# Editing a nanobody against an HTH cro/C1-type protein

Target, an HTH cro/C1-type domain-containing protein from Actinomycetota: MILVRQEIGDVLRDFRLQKGRTLRQVAGKASVALGYLSEVERGQKEASSEILASVAEALDVPISTIMREVGDRISVLEGLGGFPDVVPDDLVASVEPELSLH

Starting nanobody: QVQLQESGGGLVQPGGSLRLSCAASGFTISDYDMYWVRQAPEKGLEWVSTIDNYRGKTYYKDSVKGRFTVSRDNAKNTLYLQMNSLKPEDAAQYYCAKGDDYDGNGDSSGLYFKYRGQGTQVTVSS

Here is the predicted structure of the unmutated complex.
Amino acid sequence: MILVRQEIGDVLRDFRLQKGRTLRQVAGKASVALGYLSEVERGQKEASSEILASVAEALDVPISTIMREVGDRISVLEGLGGFPDVVPDDLVASVEPELSLH
Amino acid sequence: QVQLQESGGGLVQPGGSLRLSCAASGFTISDYDMYWVRQAPEKGLEWVSTIDNYRGKTYYKDSVKGRFTVSRDNAKNTLYLQMNSLKPEDAAQYYCAKGDDYDGNGDSSGLYFKYRGQGTQVTVSS
């Protein structure tokens, strides 16, 4: 039920660490409190649209990339697999989730 | 009281391998994000790799991905960086650094790492 903010937090932490950034570096650039960003990354706080945008900008990651990764992780948790929005015309209803593409 | 000591640097030919070690004392390395960073004479401090304190997940700068592997031995309280397929561009002084704990209580802000070792030199002859 609160899993959405957990997945958002996990994705933000993964992008931050993949860029070699510390909490202090990102929080400072996004103009958010360090403890607040830490709580967001741990899924203990929900980030507003403005906070997500500020953090995404500080990470140099498009917010669309963040939200797609969140969606992909949630899709796996729901057991639906990655149903692509766009399929070849001849792959309807029989396409298996193992064809999930980013 | 917190101490980090890097070792394992040296001179290698391009394509060679080295394993760096970082012996830690005064804290438990699995409780913190741990970083490898490097500094070449013509560049500032550059991030190389991180091992996450939450899940032990590893992260790499794109230019070293697939060639470098960060790991830790919690029984020895030691961080490692296995460096394979070394290139002249990898030549630098390498440091391990203690990052923030899960609550963000470390001193890792900006370009400053309060807790890092003296470094170990990696030289790659061209």

The site is mostly helical and rich in arginine. The binder's CDR2 meets the target helix carrying Arg13, Asp14, Leu17 and Gln18. Binder Trp47, Tyr35 and Phe113 sit around the adjoining target loop, Gly20 to Thr22, while CDR3 reaches target Arg24, Gln25, Ser38 and Arg42. Numbering is sequential along each chain, with no antibody scheme.

All structures and binding outcomes here are predictions from modelled interfaces, not measurements. Each mutant is built on the running best and compared with it.

## CDR3 near target Arg24

The first mutant is S109Y, at a CDR3 serine with no steady target contact. In the model, it renders the binder no more or less sticky. The tyrosine rests against target Arg24, but this apparently adds little, and the serine stays.

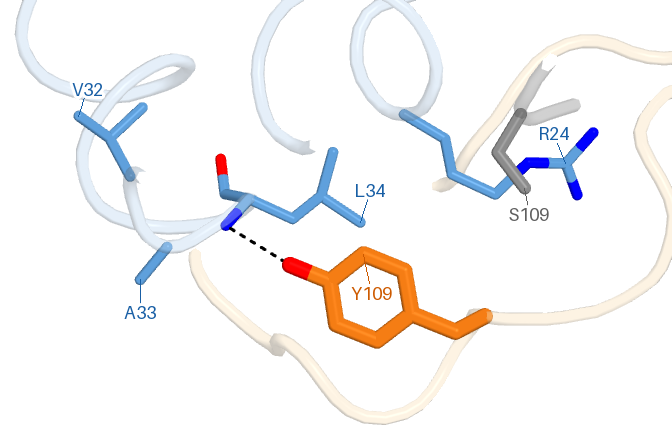
S109Y near target Arg24, Val32, Ala33 and Leu34, with the old side chain gray, the new one orange and target residues blue. These views use one predicted model apiece and draw its polar contacts as dashes; the text goes by what most predictions agree on, which may be fewer bonds.

D100Q replaces a CDR3 aspartate that grazes target Thr22, Leu23 and Arg24. The predicted outcome is a binder likely looser than the running best. No reliable pose emerges, so the reason is an inference: a neutral amide gives up the attraction between a carboxylate and the nearby arginine.

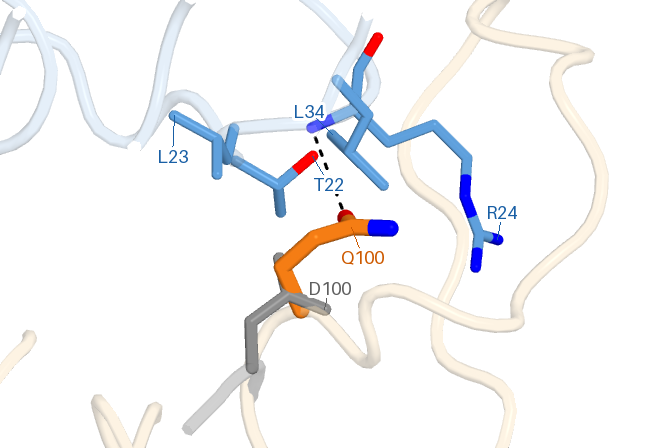
D100Q beside target Thr22, Leu23, Arg24 and Leu34.

S109Q puts a longer polar side chain in place of the binder's unengaged Ser109. Computed scoring places it level with the running best. Glutamine finds no lasting partner either, which suggests that this position contributes little in the starting pose.

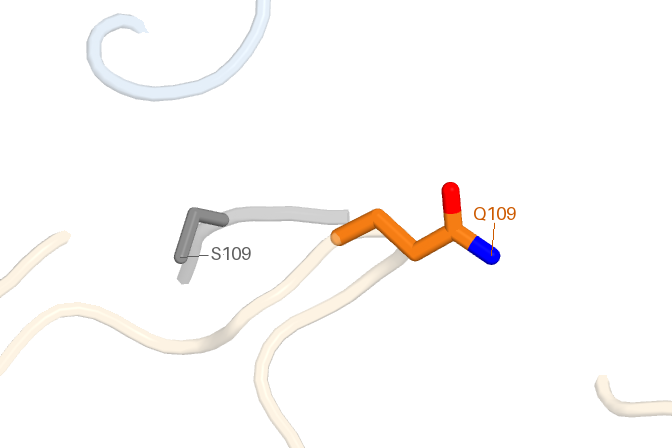
S109Q, with no target residue close enough to draw.

D100L exchanges the binder aspartate lying lightly against target Thr22, Leu23 and Arg24 for a hydrocarbon of similar shape. Predicted affinity falls sharply, and the model cannot place the binder with confidence. Like glutamine, leucine removes the charge, but it also lacks side-chain hydrogen bonding, which may explain the larger loss.

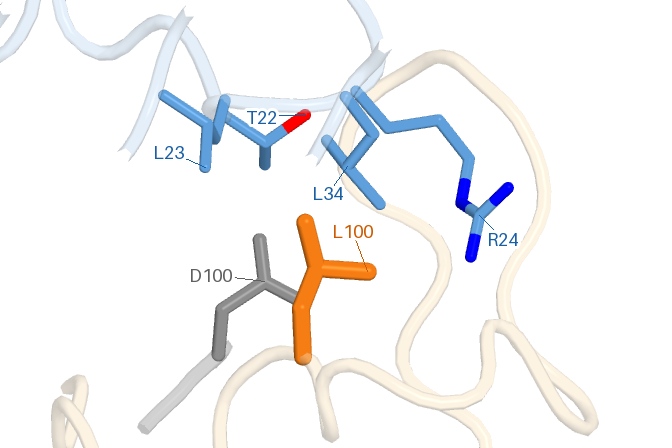
D100L beside target Thr22, Leu23, Arg24 and Leu34.

## The CDR2 aromatics and the edge of CDR3

Y54D/Y59K changes CDR2, where Tyr54 leans on target Arg13, and Tyr59 hydrogen bonds to target Asp14 while covering Asp14, Leu17 and Gln18. This mutant is expected to lose affinity. It has no dependable pose. Losing aromatic packing is a plausible cause, though the pair cannot tell us which edit is responsible.

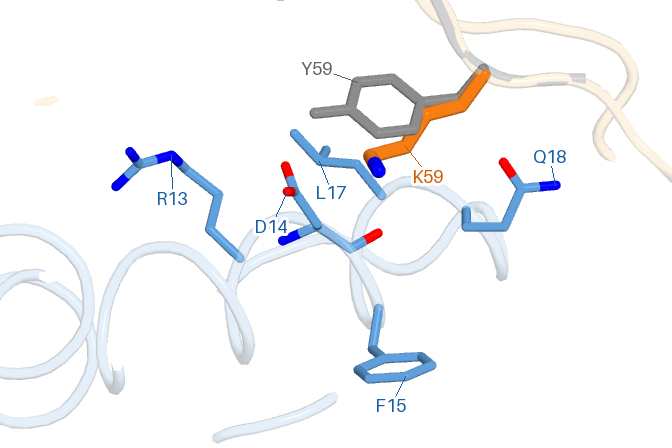
Y59K laid onto the earlier pose, near target Arg13, Asp14, Leu17 and Gln18.

G110T adds a branched side chain to a CDR3 glycine that makes a backbone hydrogen bond with target Gln25. Swap it in and the binder is predicted to bind much like the running best. Threonine holds no steady contact, so that bond seems dispensable. The starting design remains the running best.

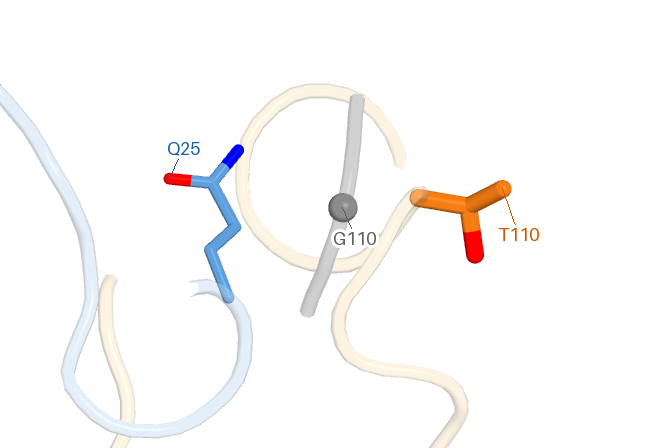
G110T beside target Gln25.

Y54F removes only the hydroxyl from the binder ring lying against target Arg13. In the model, this makes the binder stickier, and Y54F is carried forward. The ring now contacts target Arg42 as well as Arg13. Elsewhere, binder Tyr35 gains a hydrogen bond to the backbone of target Arg21, and binder Arg55 settles against target Arg13. Aromatic rings pack well with arginine, and dropping the hydroxyl may let this one sit more comfortably.

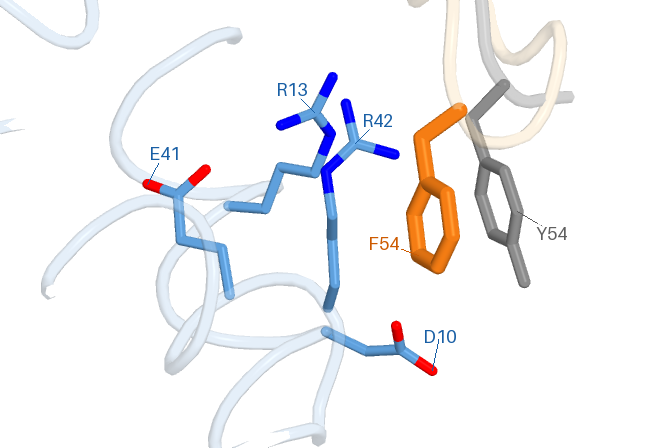
Y54F among target Asp10, Arg13, Glu41 and Arg42.

## Around target Arg16 and Leu17

D33E/Y102D edits CDR1 and CDR3 together. In the running best, binder Asp33 forms salt bridges with target Arg13 and Arg16, while binder Tyr102 has no steady contact. The predicted outcome is a tighter binder, and both edits join Y54F.

Binder Glu33 keeps the bridge to target Arg16 and lies against Leu17, though it approaches the like charge of target Glu41. Binder Asp102 meets target Leu34, and binder Asp103 gains a salt bridge with target Arg24. Binder Tyr35 loses its new hydrogen bond, Trp47 leaves target Gln18, and binder Asp52 loses its bridge to target Arg13. Longer reach and extra negative charge may both suit this basic surface, but this mutant does not separate them.

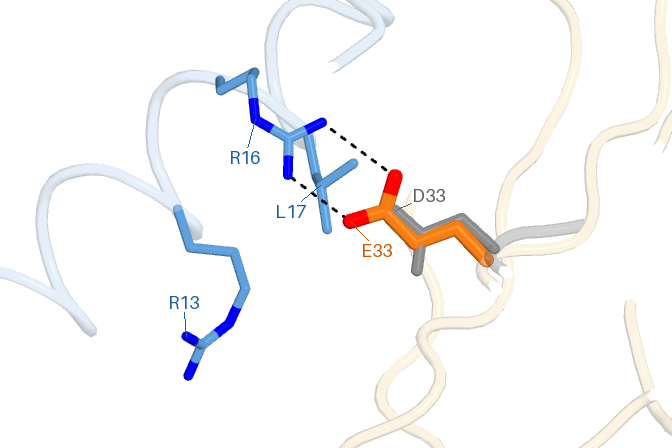
D33E beside target Arg13, Arg16 and Leu17.

T50G strips the side chain from a CDR2 threonine that only brushes target Leu17. Computed scoring puts it below the running best. Glycine makes no steady contact, and the pose shifts: CDR2 picks up contacts with target Arg13, Asp14 and Arg42, while binder Asp103 loses its bridge to target Arg24. The threonine may help shape the binding face despite touching so little.

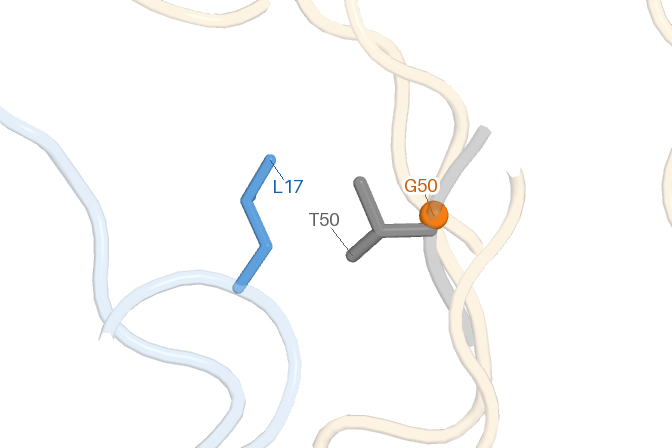
T50G beside target Leu17.

## CDR3 along target Arg24 to Ser38

G106F puts a large ring on a CDR3 glycine that skims target Arg24 and Gly28. Predicted affinity is maintained, and the edit is not kept. The ring lies against target Arg24, binder Trp47 and Tyr60 regain contact with target Gln18, and binder Asp52 again bridges to target Arg13. These contacts do not explain the lack of a gain.

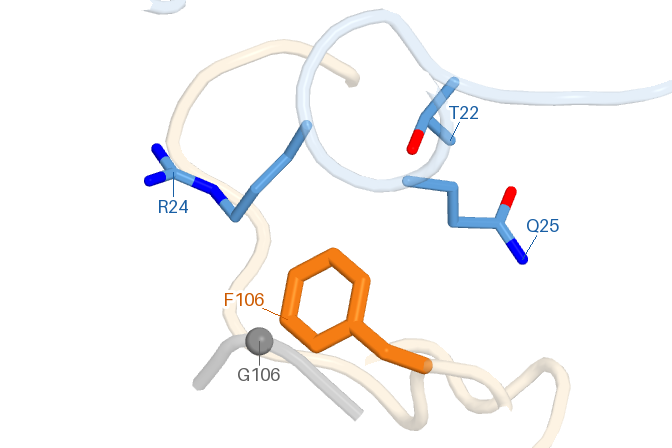
G106F near target Thr22, Arg24 and Gln25.

N105L replaces a CDR3 asparagine that has a backbone hydrogen bond with target Arg24. This mutant is expected to gain affinity and becomes the running best. Leucine itself only grazes target Ala33 and Leu34. However, binder Asp102 now makes a backbone-to-backbone hydrogen bond with target Gly35, and both touches and hydrogen bonds to target Ser38. Binder Phe54 leaves target Arg13, and binder Asp103 loses its bridge to target Arg24. The benefit probably comes from reseating the loop.

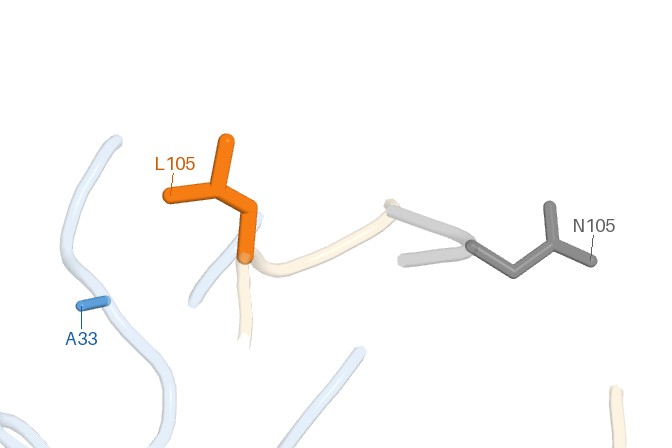
N105L beside target Ala33.

G106F/Y112P alters binder Gly106, now in light contact with target Arg24, Ala27, Gly28, Val32 and Leu34, and binder Tyr112, which just reaches target Arg24. Swap in both and the modelled binder ends up far weaker. Phenylalanine meets target Arg24 and proline meets Gln25, but binder Asp102 loses its hold on target Gly35 and Ser38. Both edits restrict backbone freedom and could distort CDR3.

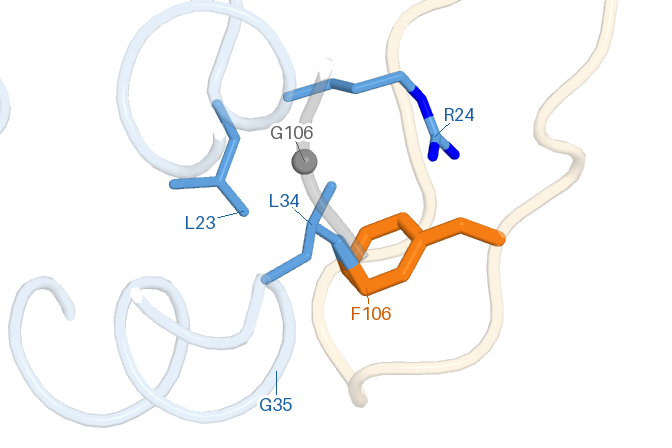
G106F near target Leu23, Arg24, Leu34 and Gly35.

Y112P alone replaces the CDR3 tyrosine at the fringe of target Arg24. In the model, it leaves the binder less sticky. Proline again contacts target Gln25, while backbone bonds from binder Asp102, Gly104 and Asp107 to target Gly35, Leu34 and Arg24, respectively, disappear. Its ring may force an unsuitable loop shape. The loss is smaller than for the pair, suggesting that G106F, neutral earlier, carries a cost in that combination.

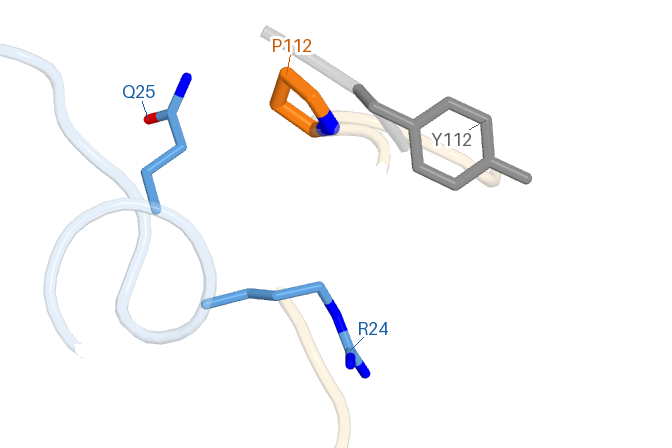
Y112P beside target Arg24 and Gln25.

L105M trades the binder leucine skirting target Ala33 and Leu34 for a more flexible hydrophobic residue. The prediction is a binder on par with the running best, so leucine stays. Methionine rests on target Ala33, and either side chain seems able to support the loop.

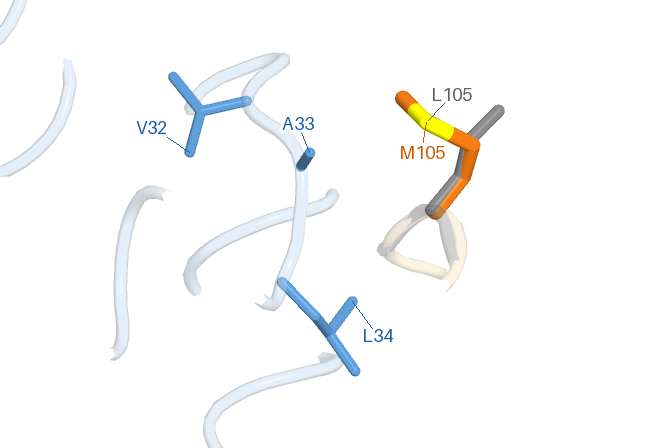
L105M near target Val32, Ala33 and Leu34.

S108I enlarges a CDR3 serine tucked against target Gly28 and Lys29. Computed scoring ranks it below the running best. Isoleucine merely brushes target Arg24, and binder Asp102 lets go of target Gly35 and Ser38, although binder Arg55 gains a salt bridge with target Asp10. A bulky, branched side chain probably cannot sit as close to the helix.

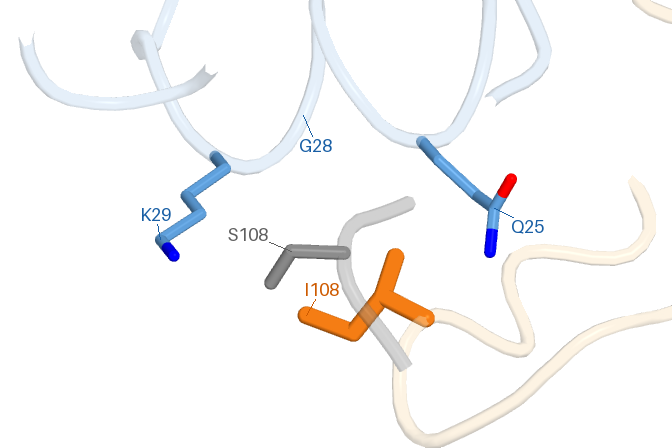
S108I near target Gln25, Gly28 and Lys29.

## Polar contacts across the CDRs

Y59I replaces the CDR2 tyrosine that hydrogen bonds to target Asp14 and lies over Leu17 and Gln18. Predicted affinity drops steeply, with no trustworthy pose to inspect. Isoleucine offers neither a flat ring nor a hydroxyl. Together with the earlier pair containing Y59K, this suggests that tyrosine's mix of packing and hydrogen bonding matters here.

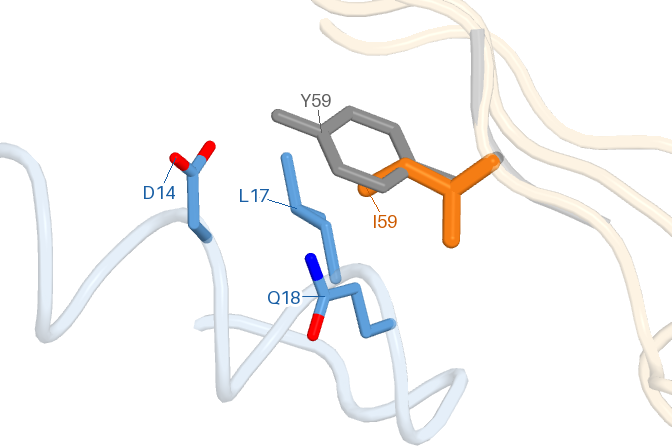
Y59I laid onto the earlier pose, beside target Asp14, Leu17 and Gln18.

E33D restores the original CDR1 residue, shortening the glutamate that bridges to target Arg16 near Glu41. This mutant is expected to lose a great deal of affinity. Aspartate bridges to both target Arg13 and Arg16, and binder Asp52 and Asn53 also engage target Arg13, yet CDR3 loses its backbone bonds to target Gly35, Leu34 and Arg24. The shorter acid may draw the binder into a position that suits CDR3 poorly. This reversal isolates the value of Glu33, at least in the present background.

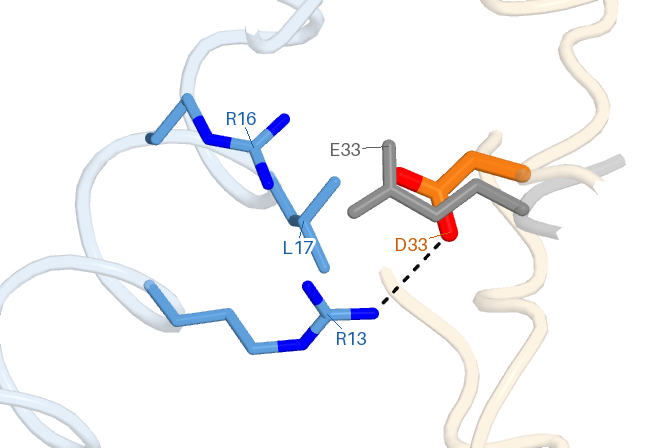
E33D beside target Arg13, Arg16 and Leu17.

D100W replaces a CDR3 aspartate that now lies against target Arg24 and Leu34, forming a salt bridge with the arginine and a hydrogen bond to its backbone. Swap in tryptophan and the binder is predicted to end up much weaker. The indole only skims target Leu23, Arg24, Leu34 and Ser38, and binder Asp102 loses its contacts with target Gly35 and Ser38. As with glutamine and leucine, the missing carboxylate is a likely cause, perhaps compounded here by bulk.

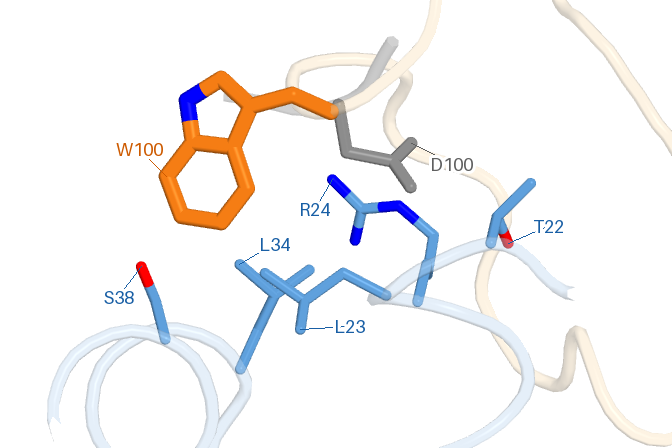
D100W among target Thr22, Leu23, Arg24, Leu34 and Ser38.

## The whole interface

The overall best is D33E/Y54F/Y102D/N105L. It is predicted to bind far better than the start, and its interface is modelled with confidence.

Its sequence: QVQLQESGGGLVQPGGSLRLSCAASGFTISDYEMYWVRQAPEKGLEWVSTIDNFRGKTYYKDSVKGRFTVSRDNAKNTLYLQMNSLKPEDAAQYYCAKGDDDDGLGDSSGLYFKYRGQGTQVTVSS

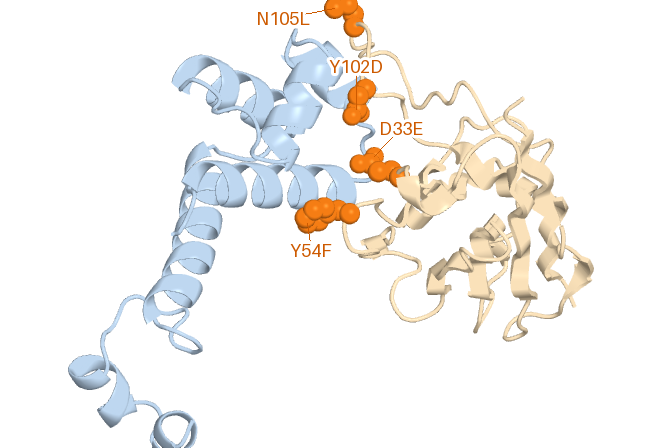
The final complex, with the target pale blue, the binder pale orange and the side chains changed from the start as orange spheres.

The predictions favor well-placed acids facing the target's arginines: binder Glu33 for target Arg16, binder Asp100 for target Arg24, and binder Asp102 for target Arg42. They also favor tyrosine at binder position 59, which shares target Asp14 with a salt bridge from binder Lys57. Binder Tyr35, Trp47 and Phe113 provide aromatic packing around target Lys19, Gly20 and Thr22, although no mutant tests them. Phenylalanine at binder position 54 helps when introduced, but has no steady contact in the final model.

In CDR3, the models favor leucine or methionine at 105 and a small residue at 108, with the loop's backbone bonded to target Arg24, Leu34 and Gly35. They disfavor replacing binder Asp100 or Tyr59, shortening Glu33, and placing glycine at 50, isoleucine at 108 or proline at 112. Above all, they suggest avoiding new side-chain contacts that come at the expense of CDR3's backbone pairing with the target.